# Designing a nanobody against a DUF6985 protein

The target is a DUF6985 domain-containing protein from Gemmatimonadaceae, and the sequence used may be just one domain of it. The binding site joins a helical surface, including L72, H76 and P79, to a strand running from L148 to C152 and the loop beyond it.

Target sequence: MGLFGPDPYTDAHFGVFTRRRGVWIARTALPGLGTVELCVAGDRKAPNQPSLALAHEAALQYRALREEIGRLLFEHLEPYADAVREGELEADAFNPAALRGPDDVWSHVEVLAVHVDTARQSFPIEVQVQVAWDEEHTLGLRIRDGRLVELCGSVLPPSA

Starting nanobody: EVQLLESGGGLVQPGGSLRLSCAASGRPISSYYVGWFRQAPGKGREFVATIDRFFDNTYYGDSVKGRFTISRDNSKNTAYLQMNSLRAEDTAVYYCAATRYPPYDRSDESEYRYWGQGTQVTVSS

Here is the predicted structure of the unmutated complex.
């Protein structure tokens, strides 16, 4: 145990964090997101306390943005739907061209993880999602101060 | 699918300015993440700038930060690179690049699927 990595860190609210890939990870239920990997920055001894404190707000901030996120995800889907309509991509089990608007995206989106790092000032919170229209990429919904500030690939490299 | 054509390169004196254009055709440029890369003789391609698709956030390589500005005009289907305070080290072929998939690392050229042919910029007195 001590010879092979840091001891687990137990949080009264989130449960047990283990250190993997340079971050502290707990599998925990977050309100409105289900059971996800909660990933919190910290040194080898513990999650850093500012990031752990911010983690308590992450689900609320995400939920408050639901309508905006739905619109963004539908806009993100549009080039995939266009590619299907033009014969550039084949529709198989899932057809992005069949979705009619922002409300239709949510049954095709899965929240995988919530990453929290207050040292990352431009987006201290990133919610990582998988979308049915892109099997090769996950998306990062990047949040600062309750505002959605970026949607792109989830690229939180372990070495940063 | 989308086709990209760079223009606006040329010869300019140190301290001068140029504006590069990247005209898109075939698809709306608003559907893509767009970036600029450059390649000096004998070197690999270097990240210059990128603009986010949804929020118009801009990102720059360290060597050009504060001197270059990326922008786009969706009504003209064109992205731009305004280059000010040019230096000899800025001499390169400048490439416009685009991808519909969100990049994991926006400075990594392998994230971009579509590329223009490039336009030469030469900074010399």
């Amino acid at each position: 145990m001590g010879l092979f990595g840091p001891d687990p860190y137990t949080d009264a609210h989130f449960g047990v964090f283990t250190r993997r890939r340079g971050v502290w990870i707990a599998r925990t239920a977050l309100p409105g997101l289900g059971t996800v990997e909660l990933c919190v920055a910290g040194d080898r001894k513990a999650p850093n306390q500012p990031s752990l404190a911010l983690a308590h707000e992450a689900a609320l901030q995400y939920r408050a943005l639901r309508e905006e996120i739905g619109r963004l995800l539908f806009e993100h889907l549009e080039p995939y739907a266009d590619a299907v309509r033009e014969g550039e991509l084949e529709a198989d089990a899932f057809n992005p061209a069949a979705l009619r608007g922002p409300d239709d995206v949510w049954s095709h989106v899965e929240v995988l993880a919530v990453h929290v790092d207050t040292a990352r000032q431009s987006f201290p919170i990133e919610v990582q999602v998988q979308v049915a229209w892109d099997e090769e990429h996950t998306l990062g919904l990047r949040i600062r101060d309750g505002r959605l500030v970026e949607l792109c690939g989830s690229v939180l490299p372990p070495s940063a | 699918e989308v086709q990209l054509l760079e223009s606006g390169g040329g010869l300019v004196q140190p301290g001068g300015s140029l504006r590069l254009s990247c005209a898109a055709s075939g698809r709306p440029i608003s559907s893509y993440y767009v970036g600029w890369f450059r390649q000096a003789p004998g070197k690999g391609r270097e990240f210059v700038a990128t603009i986010d698709r949804f929020f118009d956030n801009t990102y720059y390589g360290d060597s050009v930060k504060g001197r270059f500005t990326i922008s786009r005009d969706n009504s003209k289907n064109t992205a731009y690179l305004q280059m000010n305070s040019l230096r000899a080290e800025d001499t390169a072929v400048y490439y416009c690049a685009a991808t519909r998939y969100p990049p994991y690392d926006r400075s990594d050229e392998s994230e971009y699927r579509y590329w223009g042919q490039g336009t030469q910029v030469t900074v010399s007195s």

All structures and effects here are computed predictions, not binding measurements. Numbering is sequential along each chain, without an antibody numbering scheme. Mutations are always in the nanobody, and each mutant is built on and compared with the incumbent, the best design so far.

## CDR2 and the surrounding loops

The first mutant combines F54->Q and Y104->F. In CDR2, F54 lies against the target's L72, E75, H76 and L151; in CDR3, Y104 meets target S154 and V155. The pair is predicted to be harmful. No reliable binding arrangement emerges, and the lost ring at 54 cannot be separated from the lost hydroxyl at 104.

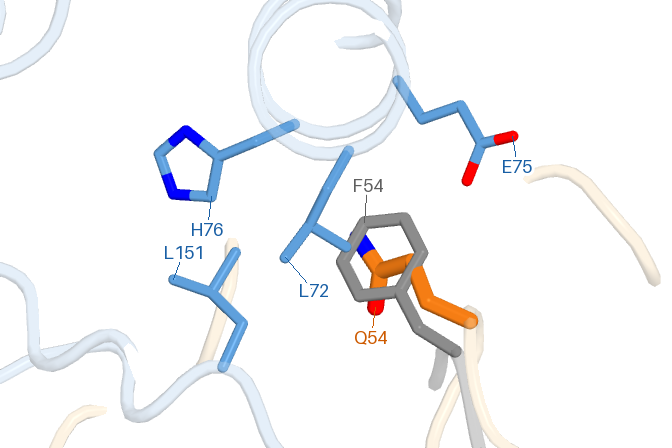
F54->Q beside target L72, E75, H76 and L151, with the old side chain gray, the new one orange and target residues blue. Dashes in these pictures mark polar contacts in a single prediction; the text follows the consensus of the predictions, so the two can differ.

Next come S31->G, F55->P and Y104->R. S31 touches the target's P79, F55 covers its L72, L148, V149 and E150, and Y104 meets its S154 and V155. Predicted binding is much weaker, with no dependable placement. Proline may distort CDR2, but any of the three could contribute.

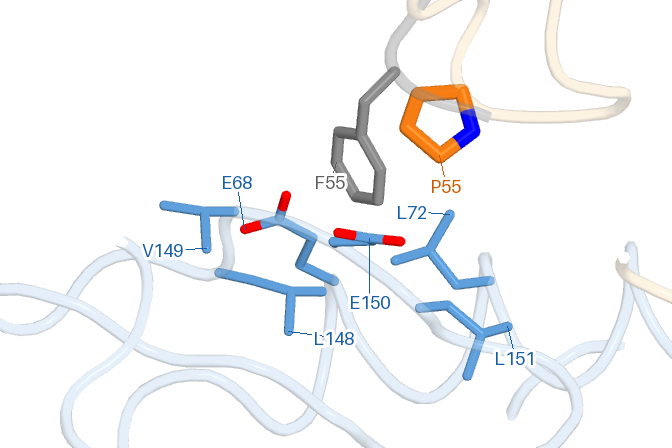
F55->P near target L72 and L148 to L151.

N57->D alters a CDR2 residue that hydrogen-bonds to the backbone of target V149. This mutant is predicted to bind far worse, and its position is uncertain. Aspartate cannot donate a hydrogen bond as an amide can, and its charge may be unwelcome near the target's E150.

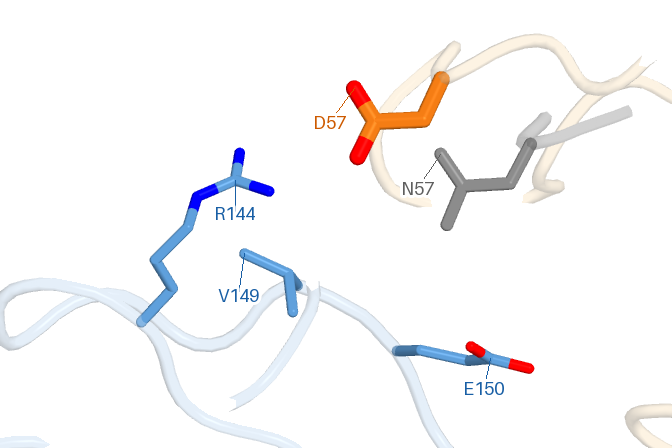
N57->D beside target R144, V149 and E150.

F55->M replaces the ring spanning target L72 and the strand. It underperforms in silico and gives no trustworthy complex. Methionine is also hydrophobic, so shape probably matters here too.

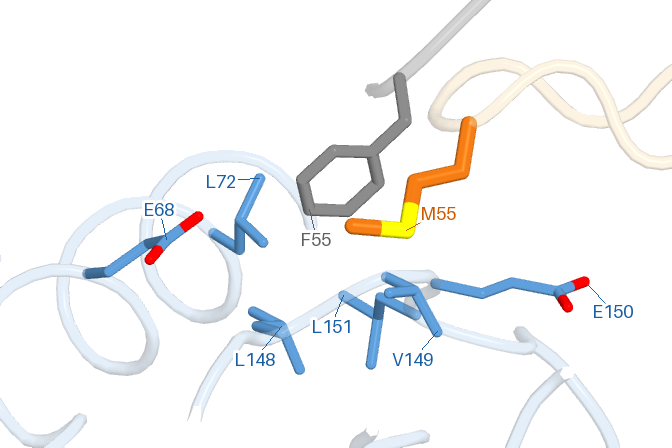
F55->M among target L72, L148, V149 and L151.

F55->N, at that same ring, is paired with R100->M, at a CDR3 residue resting on target P79. Together they are predicted to destabilize the complex. With the docking unresolved, neither the polar replacement nor the lost charge can be singled out.

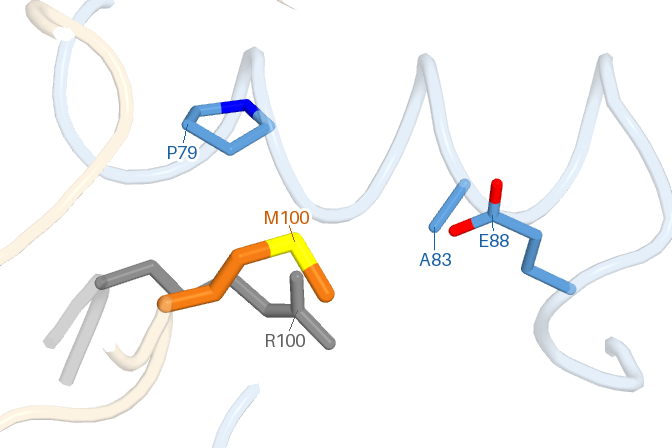
R100->M near target P79, A83 and E88.

F55->Q again changes the contact with target L72 and L148 to E150. Predicted binding drops sharply, and no convincing arrangement remains. A polar amide is probably a poor cover for these leucines.

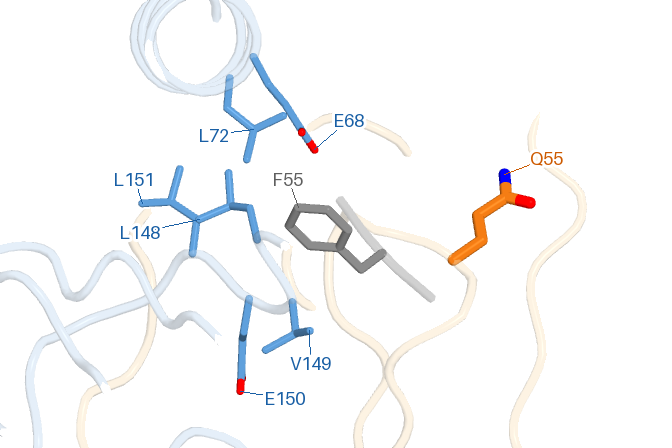
F55->Q, overlaid on the earlier design's pose, near target L72 and L148 to L151.

R27->T and P103->N involve CDR1 and CDR3. R27 forms salt bridges with the target's E86 and E88, while P103 grazes its G153. This mutant is predicted to bind worse and cannot be placed reliably. Lost charge pairing or a looser CDR3 could be responsible.

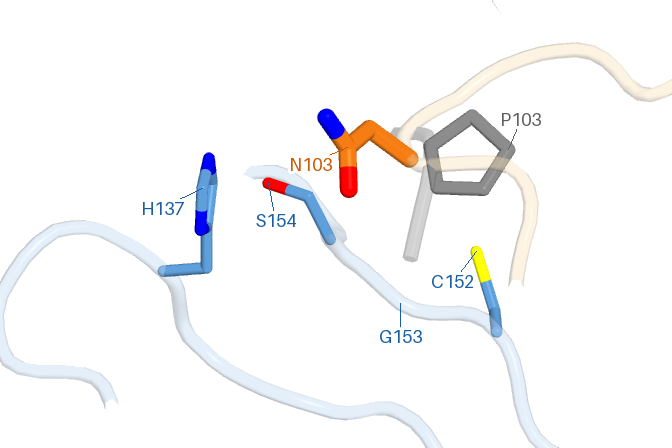
P103->N near target H137, C152, G153 and S154.

F55->V puts a branched side chain where the ring meets target L72 and the strand. It is predicted to be very harmful, leaving the binding mode uncertain. Valine is likely too short to bridge helix and strand. The starting design remains the incumbent.

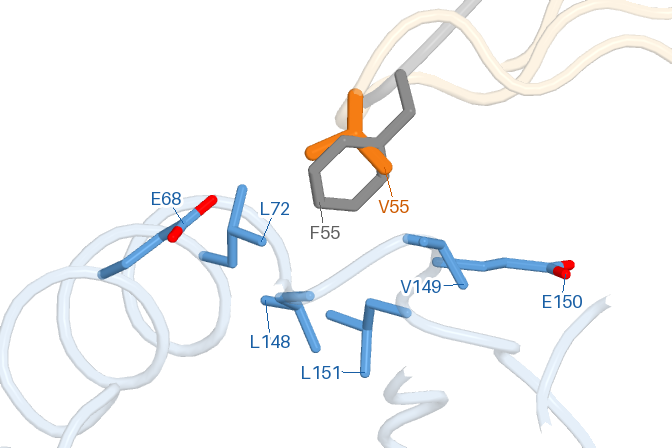
F55->V among target L72, L148, V149 and L151.

## CDR3 between helix and loop

Three tyrosines change in Y33->S, Y101->T and Y104->G. Y33 brushes the target's H76 and L151, Y101 leans on its H137, and Y104 meets its S154 and V155. The mutant outperforms in silico and becomes the incumbent.

The nanobody shifts. S33 has no lasting contact, T101 reaches target Y80, and G104 only skims target G153 and S154. R100 gains a salt bridge with target D82, the nanobody's E1 no longer sits near the like-charged target E88, and R53 leaves target P79. Removing bulk may allow a better seating, though no single mutation can take the credit.

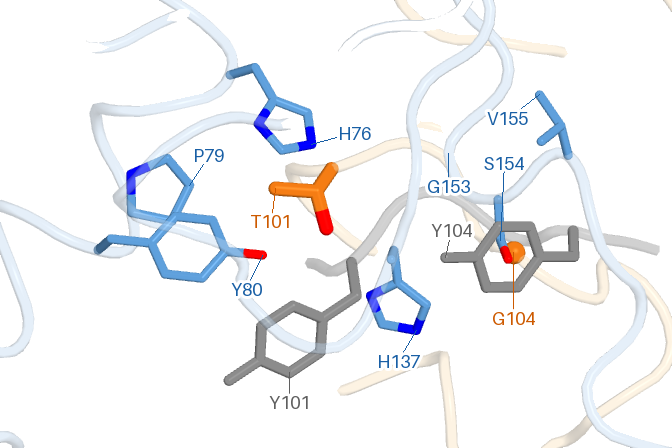
Y104->G and Y101->T with target H76, P79, Y80, H137 and G153 to V155.

P102->L changes a residue that now contacts target L151. Predicted binding is stronger, and the mutation is kept. Leucine retains L151 and adds the target's H76 and G153, probably filling the space between helix and strand more fully.

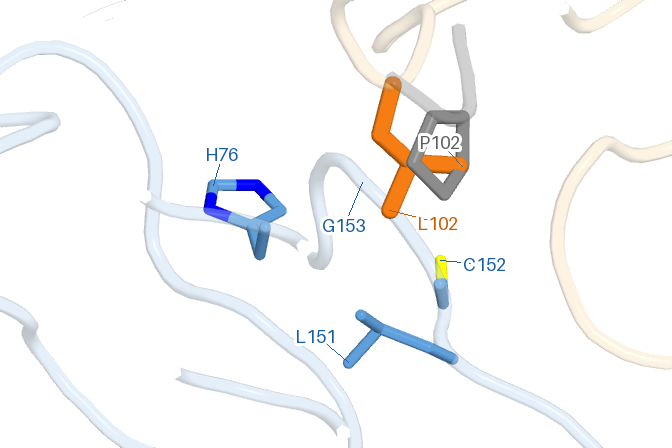
P102->L among target H76, L151, C152 and G153.

The next mutant carries R100->I, T101->Y and L102->P. R100 contacts target P79 and D82, T101 target P79 and Y80, and L102 target H76, L151 and G153. The combination is predicted to destabilize the complex severely.

The nanobody moves again. I100 keeps P79 but loses the salt bridge, Y101 touches only Y80, and P102 loses L151. R53 gains a hydrogen bond to the backbone of target E75, but E1 returns near target E88. The lost charge pair and poorer packing are plausible causes.

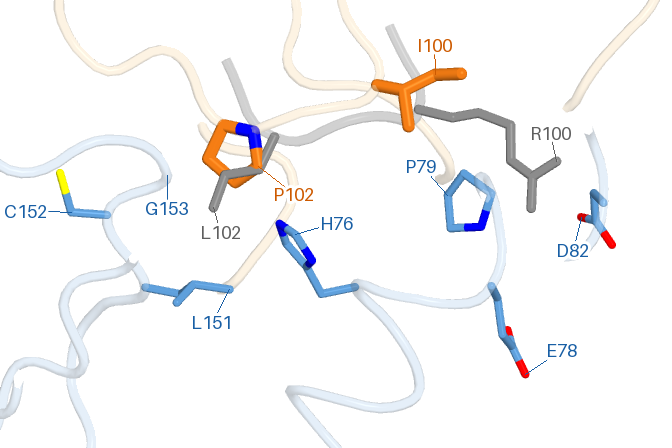
L102->P and R100->I near target H76, P79, D82 and L151.

F54->R and N57->K add positive charge to CDR2, replacing the ring against target L72, E75, H76 and L151 and the hydrogen bond to target V149. The mutant is predicted to bind much worse, with no credible docking. Nearby target glutamates apparently do not compensate for the lost interactions.

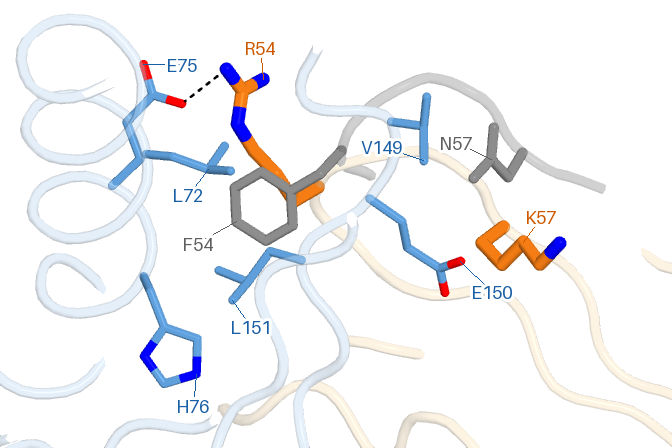
F54->R and N57->K near target L72, E75, H76 and V149 to L151.

T101->Y comes with E109->P. T101 rests on target P79 and Y80, whereas E109 has no regular partner. The pair is predicted to be helpful and gives the new incumbent.

Y101 keeps both contacts and hydrogen-bonds to the backbone of P79, while F54 loses touch with target L151. P109 stays off the target. The new bond is an attractive explanation, but proline could also help by stiffening the loop or removing a negative charge.

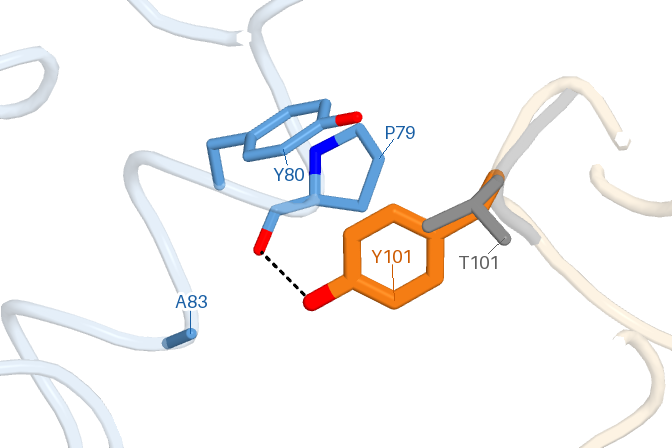
T101->Y beside target P79, Y80 and A83.

Y101->E and G104->T alter the tyrosine bonded to target P79 and the glycine skimming target H137, G153 and S154. Predicted binding is far weaker. E101 leaves the helix for H137, close to the target's acidic D134 and E136, and T104 meets target V155. Charge repulsion and the lost hydrogen bond probably contribute.

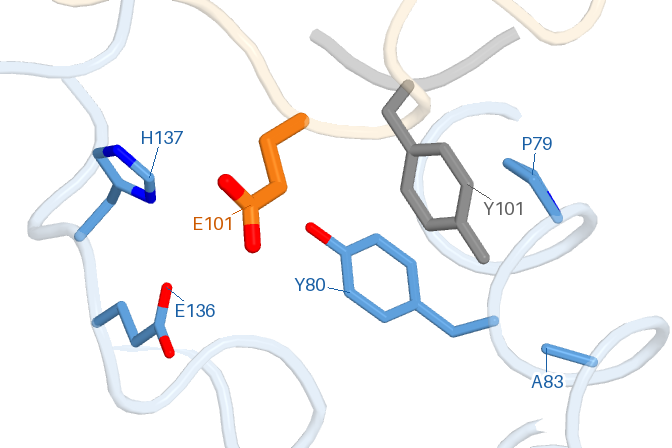
Y101->E with target P79, Y80, A83, E136 and H137.

## The aromatic pair in CDR2

F55->W enlarges the ring lying on target L72 and L148 to L151. It underperforms badly in silico. Tryptophan touches the same residues, but neighbouring F54 loses target H76. The contacts explain this only partly; the larger ring may crowd a site sized for phenylalanine.

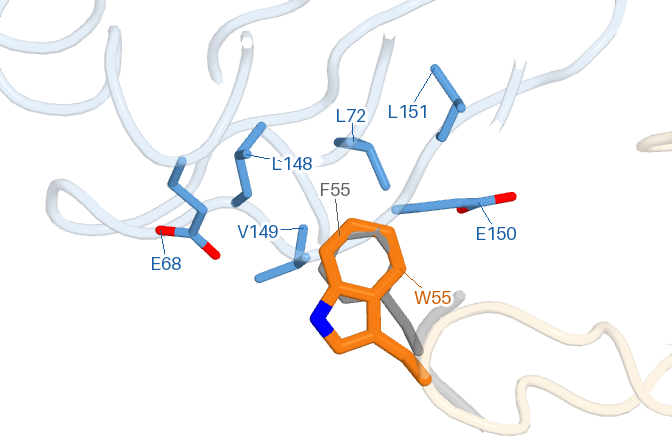
F55->W among target L72, L148, V149 and L151.

F54->W enlarges the adjacent ring, which lies on target L72, E75 and H76. It is predicted to be harmless, with no clear gain, so the incumbent stays. W54 keeps L72 and trades the other contacts for target L151, while L102 gains target C152. These exchanges seem to balance.

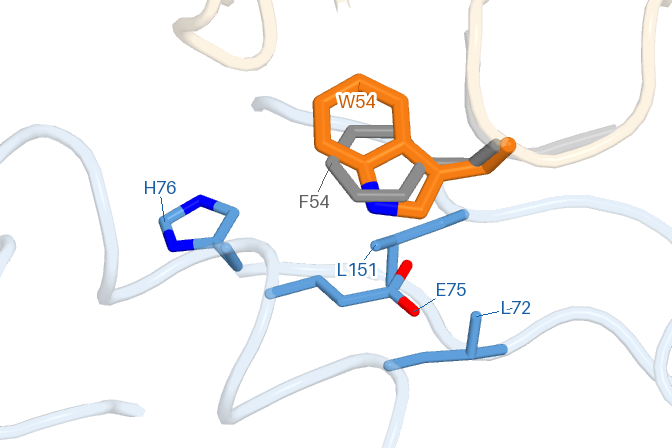
F54->W beside target L72, E75, H76 and L151.

## CDR3 along the helix

D56->G, Y101->F and L102->P are made together. D56 has no persistent contact, Y101 bonds to target P79 and touches Y80, and L102 meets target H76, L151 and G153. This mutant is predicted to bind worse.

G56 stays clear of the target. F101 keeps its packing without the hydrogen bond, and P102 keeps leucine's partners. P103 gains a backbone hydrogen bond with target G153, but R106 approaches the target's like-charged R142. That repulsion and the missing hydroxyl may outweigh the gain.

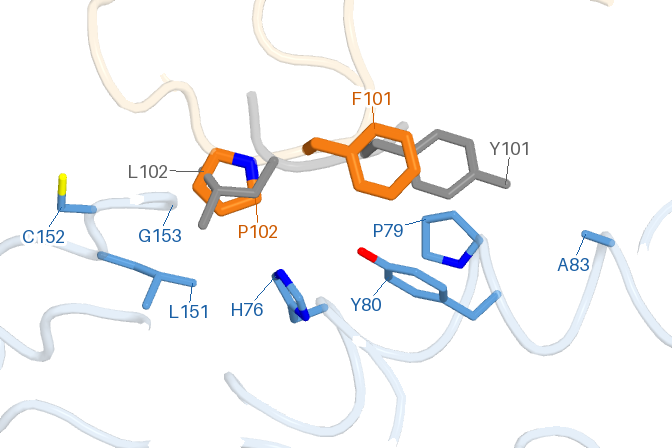
L102->P and Y101->F near target H76, P79, Y80, L151 and G153.

R100->N and Y101->R replace the residues paired with target D82 and bonded to the backbone of target P79. They are predicted to be harmful. N100 still touches P79, and R101 touches P79 and Y80, but both polar links vanish. F55 also loses target L151, which F54 picks up. Moving arginine along by one position apparently does not preserve its role.

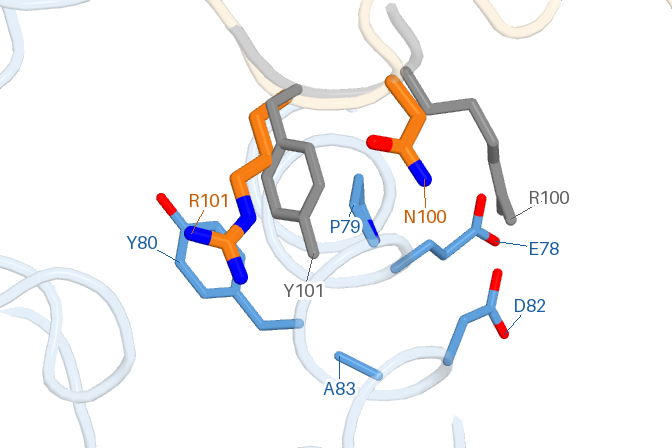
Y101->R and R100->N beside target P79, Y80 and D82.

## What the target wants

The best design is the incumbent established by T101->Y and E109->P. It differs from the start by Y33->S, P102->L, Y104->G and E109->P, with tyrosine restored at 101. It is predicted to bind far better than the start, with a confidently modelled interface.

Final nanobody: EVQLLESGGGLVQPGGSLRLSCAASGRPISSYSVGWFRQAPGKGREFVATIDRFFDNTYYGDSVKGRFTISRDNSKNTAYLQMNSLRAEDTAVYYCAATRYLPGDRSDPSEYRYWGQGTQVTVSS

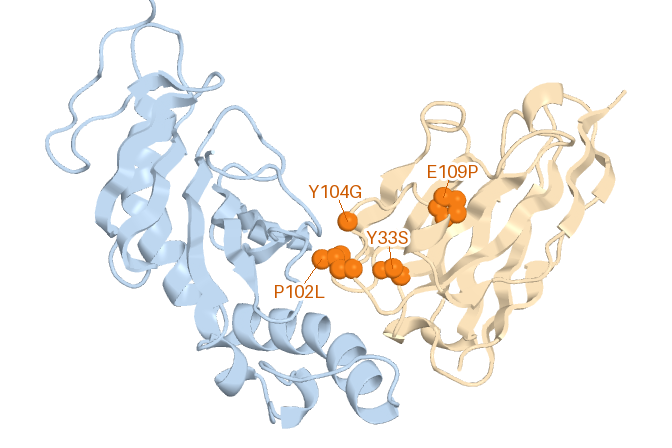
The final complex, with the target pale blue, the nanobody pale orange and side chains that differ from the start as orange spheres.

In CDR2, the predictions favor phenylalanine at 55, across target L72 and the strand, an aromatic ring at 54, and asparagine at 57 for the backbone of target V149. In CDR3, they favor leucine at 102 between target H76 and L151, arginine at 100 for target D82, and tyrosine at 101 against target P79 and Y80. The preferences at 54, 100 and 101 rest largely on combined mutations, as do those for small residues at 33 and 104 and proline at 109.

The nanobody's Y59 and R106 also engage target E150, and its R113 pairs with target E88, though none was mutated. The predictions argue against smaller, polar or bulkier replacements at 55, acidic side chains at 57 and probably 101, and combinations that sacrifice the salt bridge to target D82.